Fitting a minibinder to Bacillus FliT

The site on the Bacillus flagellar protein FliT mixes oily side chains with acidic and basic ones along its helices. Covering oily surface releases water, while burying a charge without a partner costs energy, and this 69-residue minibinder must contend with both.

Target sequence: MSQVQEIYDLTTRLYELLKVEGTNEERDVVIPEVDLLLIKRQELLDQLKDPFSDEEKLMGQEIIEMNRVIDEKMVHLKSTIQADINKLKKQKSSNEKYTNPYKNVSLDGTFFDKKK

Starting binder: SRRRRRDRRRAEILELLDEAADLFRDRSSGGDEISAQIRRILRLLRILLRFYENFASAEDFFPRFFAAQ

Predicted complex (target, then binder):
Amino acid sequence: MSQVQEIYDLTTRLYELLKVEGTNEERDVVIPEVDLLLIKRQELLDQLKDPFSDEEKLMGQEIIEMNRVIDEKMVHLKSTIQADINKLKKQKSSNEKYTNPYKNVSLDGTFFDKKK
Amino acid sequence: SRRRRRDRRRAEILELLDEAADLFRDRSSGGDEISAQIRRILRLLRILLRFYENFASAEDFFPRFFAAQ
């Protein structure tokens, strides 16, 4: 099996793992395999050498096309992570407010009825 | 332009890593669930970095096909 074929197979597996949209729990299950596939793909990419056959060039084009779809998934993941970081920053700020209980009591419960 | 876009995305991920690392250091009252969420974020960011390094190699692959042929 050529190195280009091996890269194609790894890229196909990445594509399949990442096309399923799911919960954080479902995503967490596949993350170790995604990481392993990327490590393996990098090793093969580092070994690639000219010349390439016409079949290998066609597979290369398909690899690049699948990479574009994988990139879209990674951009989405990055956006989710940014949102998670922002949420944690807000939780940290709220925890510091909880060390001063007098701010929350003075509103006779009206404040607690409007959480936003 | 592809190289510049890739470098920008990598830099953005590194900034997110710095933010997550700061949260991890400052999480003295966060509890086990908060600590677990931050560790998960750090793991995901490491994989994103690996992807964009890997993606750079794949994009270099395509010009080699044109240059060689």

All structures and binding effects here are computed, not measured. Each step makes swaps in the baseline, the best binder so far, and only an improvement is carried forward.

Binder Glu19 forms a salt bridge with target Lys89, while binder Gln69 has no lasting partner. Gain, loss or no change from Glu19→Trp/Gln69→Leu? A predicted loss. Trp19 lies against target Ile85 and Lys89. The bulky ring may suit this spot poorly, though the swaps are not separated.

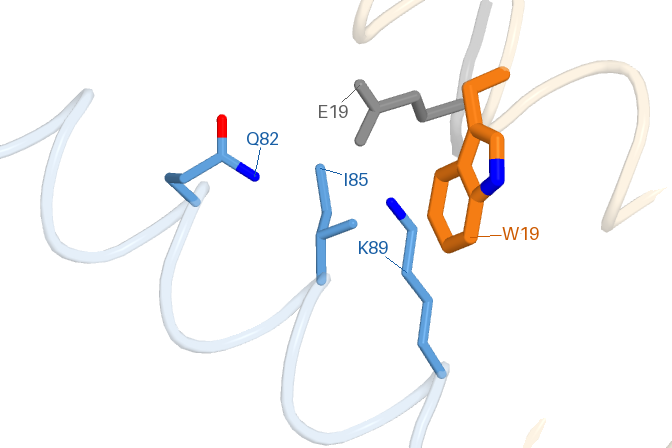
Glu19→Trp near target Ile85 and Lys89, with the old side chain gray, the new one orange and target residues blue. Each close-up shows one of several predicted models, with close polar atoms joined by dashes; the discussion ignores those that don't recur across predictions.

Binder Arg9 pairs with target Asp71, and binder Phe65 rests on target Phe52 and Lys57. What happens to binding with Arg9→Met/Phe65→Asp? Predicted binding increases, and both swaps enter the baseline. Asp65 holds no contact, but binder Met9, Glu12 and Ile13 gather against target Lys78, while binder Arg5 takes over the salt bridge. Closer packing along the first helix may explain the gain.

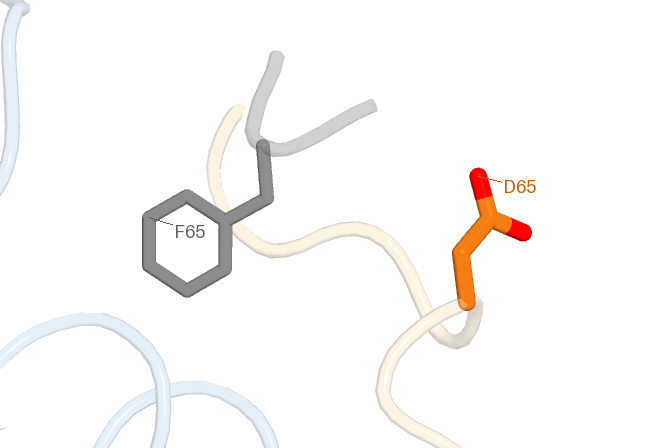
Phe65→Asp, with the old binder laid onto the new pose.

Would Glu19→Gln/Gly30→Ala help or hurt, given that Glu19 pairs with target Lys89 and Gly30 has no regular partner? Neither, by prediction. Gln19 hydrogen-bonds to the same lysine, which plausibly replaces the salt bridge.

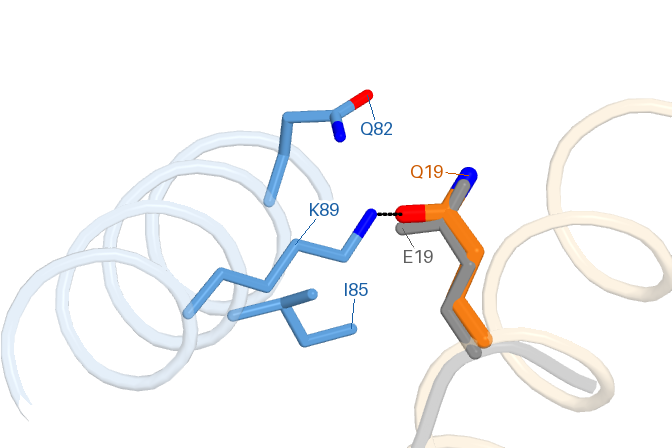
Glu19→Gln near target Gln82, Ile85 and Lys89.

Binder Leu42 is outside the interface, and binder Phe55 leans on target Asn67. Does Leu42→Ile/Phe55→Gly bind better or worse than the baseline? Better, as modelled, and both swaps are kept. Gly55 grazes target Gln42 and Asp46, while binder Arg40, Ile47 and Arg50 add contacts with target Asn24, Val34 and Asp35, respectively. Glycine's flexibility may let the loop and second helix resettle, although Ile42 could contribute.

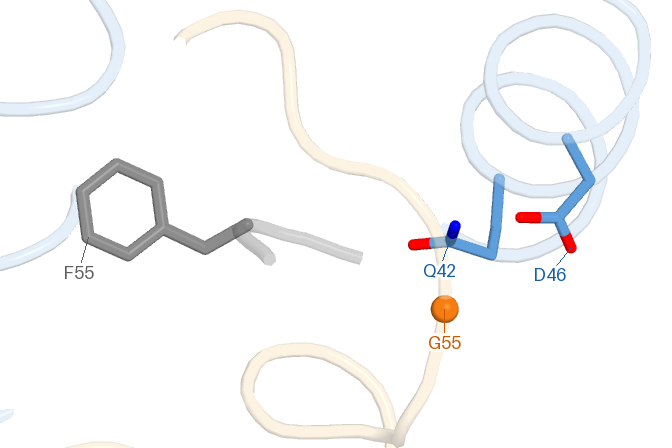
Phe55→Gly near target Gln42 and Asp46, with the old binder laid onto the new pose.

Binder Phe51 sits among target Leu38, Asn67, Ile70, Asp71 and Met74. Binder Ala56 touches target Leu45, and its backbone hydrogen-bonds to target Gln42 and Asp46. Up, down or flat after Phe51→Lys/Ala56→Tyr? Predicted binding goes down. Lys51 pairs with target Asp71 but approaches target Arg41, while Tyr56 keeps the backbone bonds. A positive charge in oily surroundings near an arginine is probably costly.

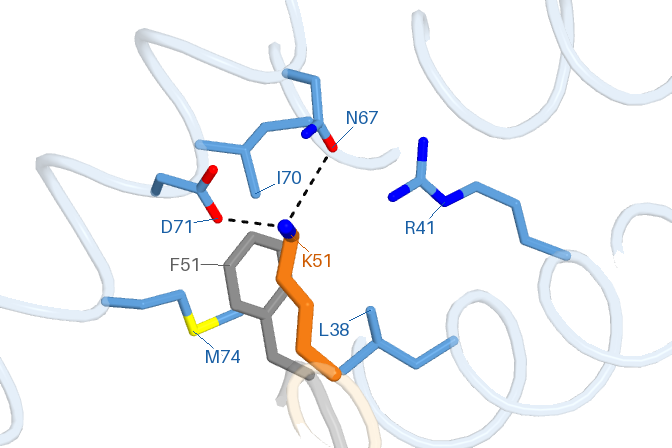
Phe51→Lys among target Leu38, Arg41, Asp71 and Met74.

Binder Ile41 touches target Ile85, and binder Leu44 meets target Ile31 and Leu77. Gain, loss or no change from Ile41→Met/Leu44→Glu? Essentially no predicted change. Met41 also reaches target Ile81, and Glu44 keeps leucine's partners while pairing with target Arg27. That pairing may offset the cost of partly burying an acid.

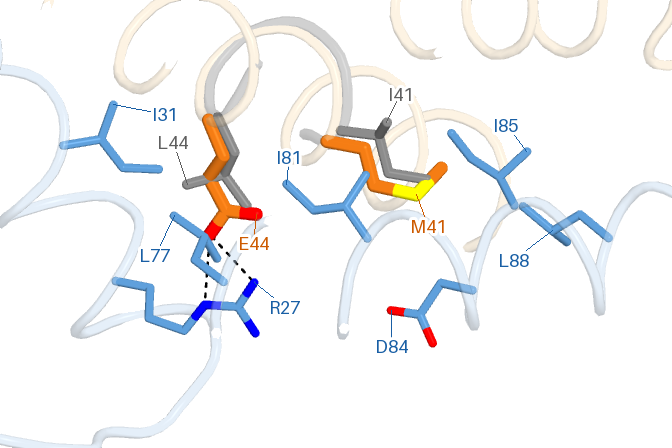
Ile41→Met/Leu44→Glu near target Arg27, Ile31, Ile81 and Ile85.

Binder Ser29 has no stable partner, whereas Ala56 offers backbone hydrogen bonds and contact with target Leu45. What happens with Ser29→Gly/Ala56→Gly? Computed binding decreases. Gly56 only brushes target Gln42 and Leu45, and the backbone bonds disappear. The added glycines may leave the loops too loose.

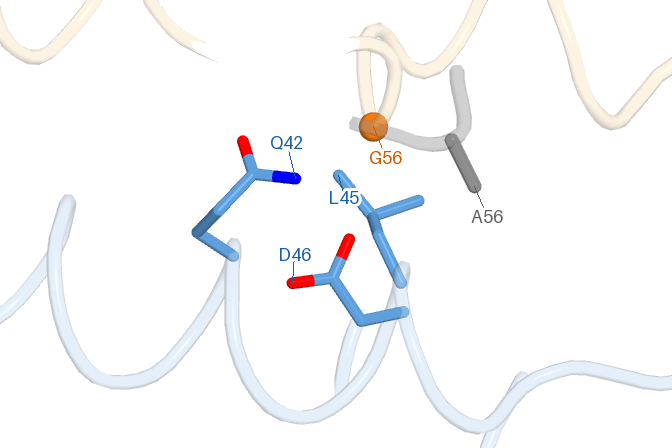
Ala56→Gly near target Gln42, Leu45 and Asp46.

Would Ser29→Arg/Glu59→Gln help or hurt, when only Glu59 has a regular partner, target Ile64? Neither is predicted. Gln59 keeps that contact and Arg29 finds none, suggesting that charge matters little at these positions.

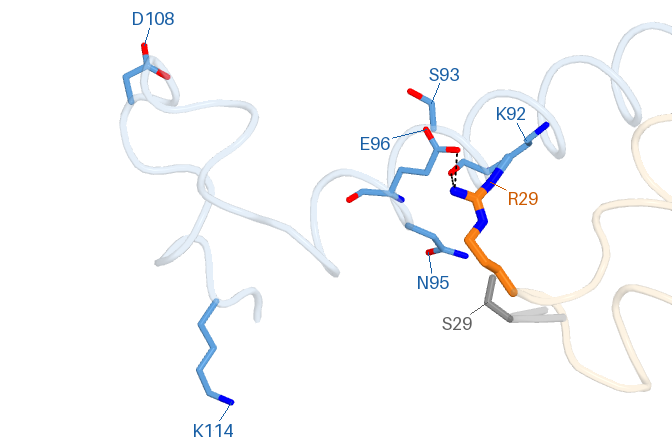
Ser29→Arg with target Lys92, Glu96 and Asp108.

Binder Phe61 covers target Leu48 and Phe52, while binder Asp65 is unengaged. Does Phe61→Val/Asp65→Phe bind better or worse? About the same, as computed. Val61 retains target Leu48, and the restored Phe65 finds no lasting partner. A smaller oily group seems adequate at position 61.

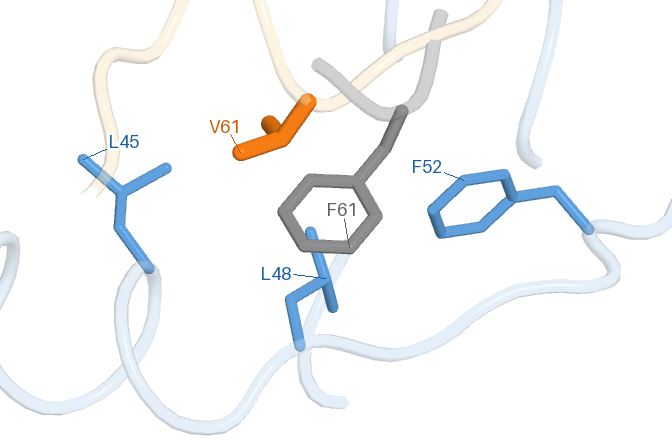
Phe61→Val near target Leu45, Leu48 and Phe52.

Binder Gly30 is unengaged, and binder Leu44 lies against target Ile31 and Leu77. Up, down or flat after Gly30→Ala/Leu44→Glu? The prediction is flat. Glu44 keeps those contacts, adds target Ile81 and again pairs with target Arg27. This position apparently borders both oily and charged surface.

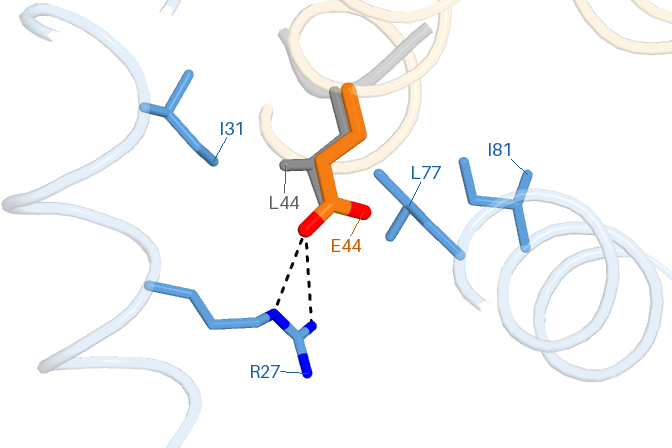
Leu44→Glu near target Arg27, Ile31, Leu77 and Ile81.

Binder Ser28 skims target Lys114 and Lys116, and binder Phe51 nestles by target Leu38, Ile70 and Met74. Gain, loss or no change from Ser28→Arg/Phe51→Tyr? A modelled loss. Arg28 holds no contact. Tyr51 hydrogen-bonds to target Asp71, but binder Tyr52 loses its hold on target Asp71 and Met74. The new hydroxyl may displace its neighbor.

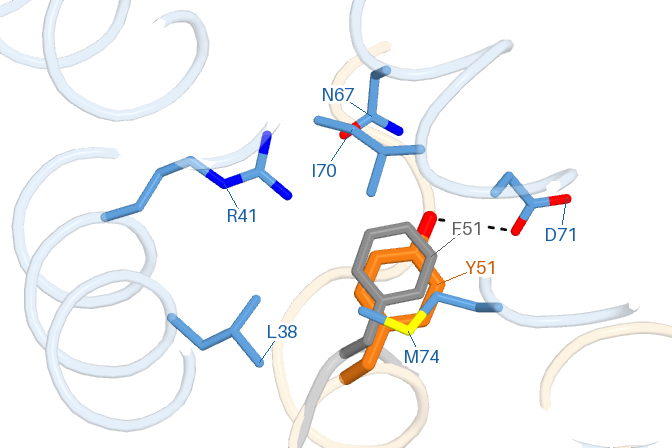
Phe51→Tyr among target Leu38, Ile70, Asp71 and Met74.

Binder Leu48 fits against target Met74, Leu77 and Lys78, while binder Ser28 makes only glancing contact. What happens with Ser28→Gln/Leu48→Trp? Predicted binding decreases sharply. Gln28 is unengaged, and binder Trp48 and Leu44 both lack contact with target Leu77. Tryptophan is probably too large to let the helices sit closely.

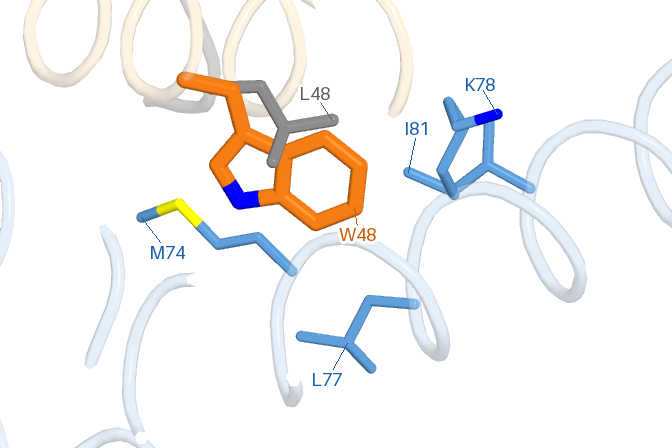
Leu48→Trp near target Met74, Leu77 and Lys78.

Binder Gly55 grazes target Gln42 and Asp46, as binder Arg64 does target Gln61. Would Gly55→Tyr/Arg64→Glu help or hurt? It is predicted to hurt, even though Tyr55 meets target Asn67 and Asp71, and Glu64 pairs with target Arg68. Alongside the earlier removal of Phe55, this suggests that the loop sits better without a ring here.

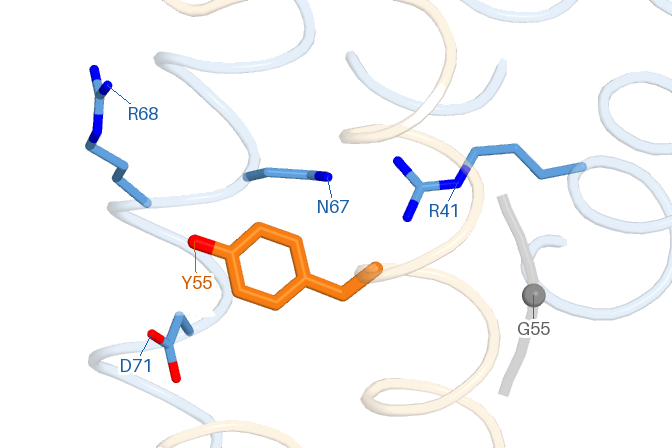
Gly55→Tyr near target Asn67 and Asp71, with the old binder laid onto the new pose.

Binder Leu45 touches target Ile81. Binder Tyr52 covers target Met74 and hydrogen-bonds to target Asp71. Does Leu45→Met/Tyr52→Asn bind better or worse? Far worse, by prediction. Met45 keeps its partner, but Asn52 has none, probably because it is too short to do tyrosine's work.

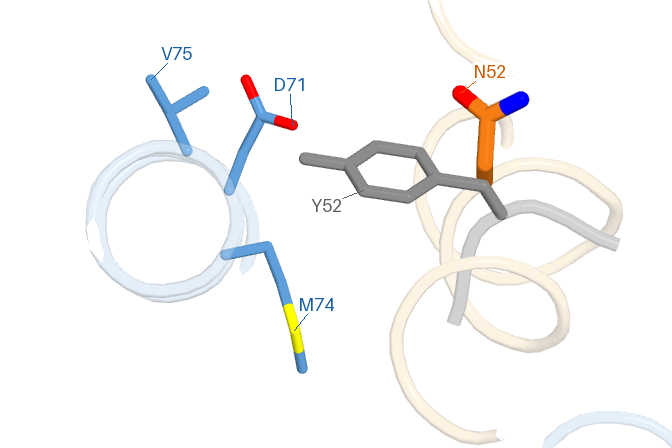
Tyr52→Asn near target Asp71, Met74 and Val75.

Up, down or flat after Ser28→Arg/Tyr52→Asp, which replaces a lightly touching serine and the tyrosine on target Asp71 and Met74? Modelled binding goes down. Neither new residue holds a contact. Aspartate lacks the ring's reach and may be repelled by the target's acid.

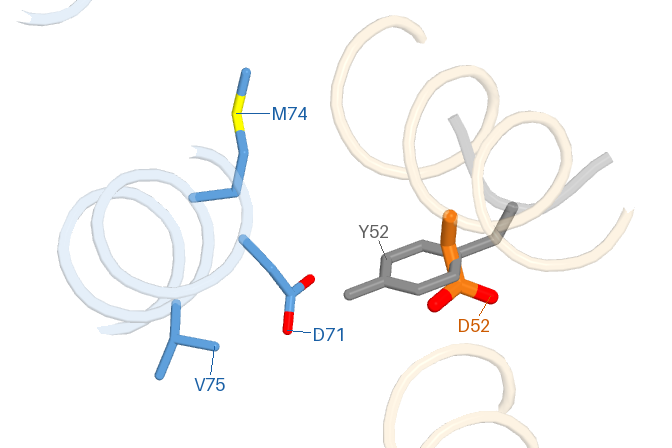
Tyr52→Asp near target Asp71, Met74 and Val75.

Binder Glu19 pairs with target Lys89. Binder Arg40 pairs with target Asp28 and hydrogen-bonds to target Asn24, close to target Arg27. Gain, loss or no change from Glu19→Leu/Arg40→Lys? No real change is predicted. Lys40 keeps its salt bridge, and Leu19 rests on target Ile85, perhaps trading a charge pair for comparable oily contact.

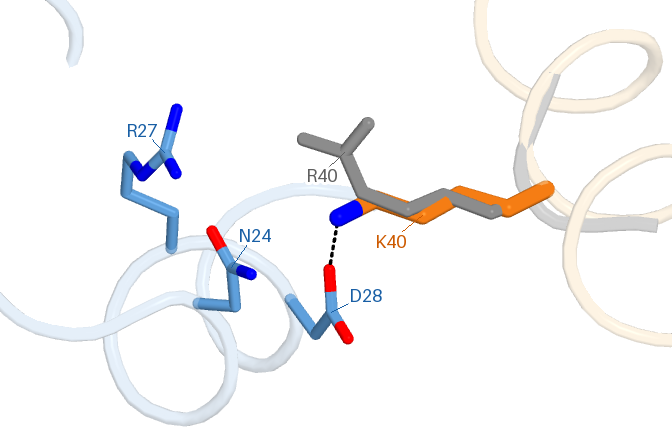
Arg40→Lys near target Asn24, Arg27 and Asp28.

Binder Leu45 and Leu48 together cover target Met74, Leu77, Lys78 and Ile81. What happens with Leu45→Asp/Leu48→Ser? Expected binding decreases steeply. Asp45 lies against target Ile81, and Ser48 scarcely reaches target Met74 and Leu77. An acid on oily surface and a poorly filled space could both contribute.

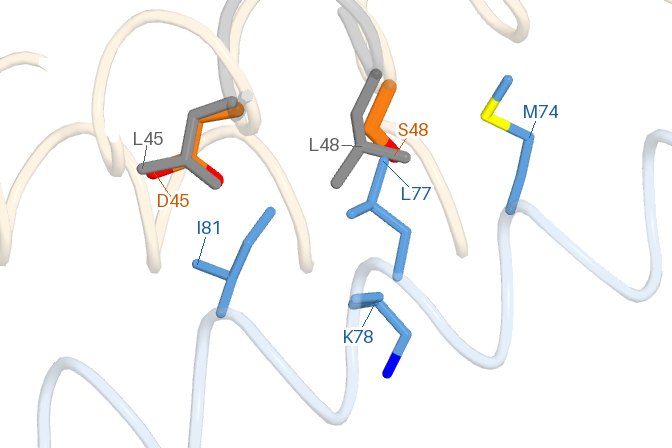
Leu45→Asp/Leu48→Ser near target Met74, Leu77 and Ile81.

Binder Glu53 touches target Gln42. Binder Phe62 lies among target Val4, Leu48, Phe52, Lys57 and Gly60, its backbone hydrogen-bonded to target Gln61. Would Glu53→Phe/Phe62→Leu help or hurt? It hurts predicted binding. Phe53 is unengaged, and Leu62 meets only target Ile64. Vacating the ring's niche is a likely cause.

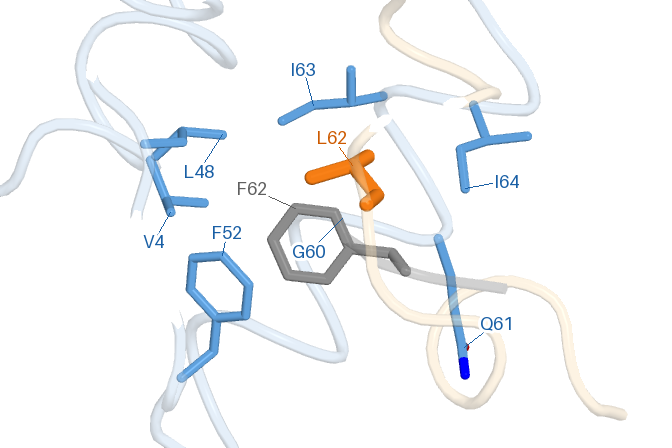
Phe62→Leu near target Val4, Leu48, Phe52 and Ile64.

Binder Ser29 is unengaged, and binder Tyr52 holds target Asp71 and Met74. Does Ser29→His/Tyr52→His bind better or worse? Worse, as computed. Neither histidine keeps a contact, suggesting that a smaller polar ring cannot substitute for tyrosine.

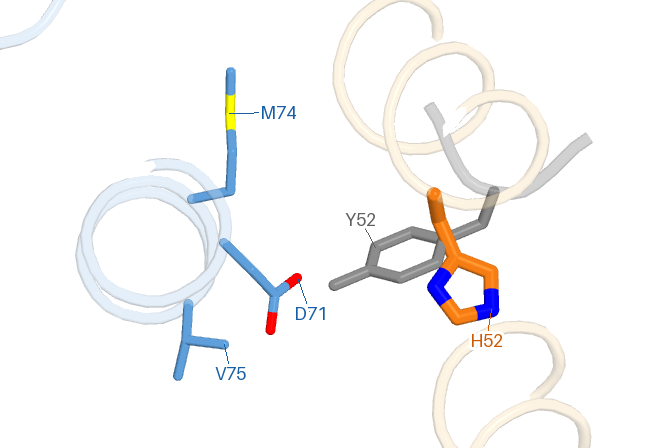
Tyr52→His near target Asp71, Met74 and Val75.

The best design overall carries Arg9→Met/Leu42→Ile/Phe55→Gly/Phe65→Asp. It is predicted to bind far better than the start, with a confidently modelled interface.

Final binder: SRRRRRDRMRAEILELLDEAADLFRDRSSGGDEISAQIRRIIRLLRILLRFYENGASAEDFFPRDFAAQ

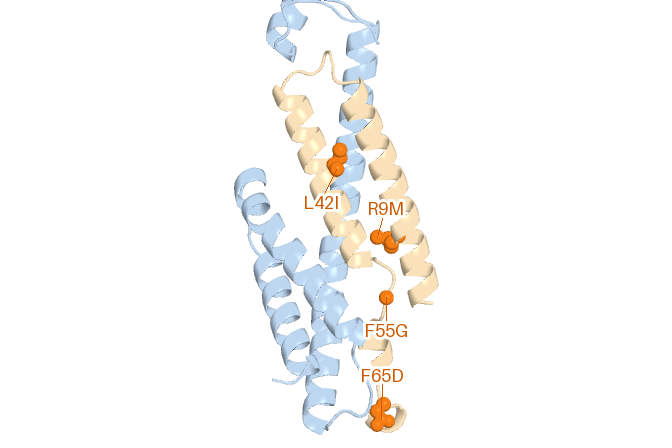
The final complex, with the target pale blue, the binder pale orange and side chains that differ from the start as orange spheres.

The predictions favor an oily core on the binder's second helix: Leu45 and Leu48 against the target stretch from Met74 to Ile81, Phe51 by target Leu38 and Ile70, and Tyr52 reaching target Asp71. Beyond that helix, they favor a flexible Gly55, the backbone bonds of Ala56, and the ring of Phe62 beside target Phe52. Because the swaps come in pairs, these individual roles are inferences.

The edges appear more tolerant. Binder position 19 accepts Glu, Gln or Leu, position 40 takes Arg or Lys opposite target Asp28, and position 44 takes Leu or a Glu paired with target Arg27. The predictions argue against charging the oily core, greatly enlarging or shrinking binder Leu48, adding a hydroxyl to Phe51, shortening Tyr52, or placing bulky rings at binder positions 19 and 55.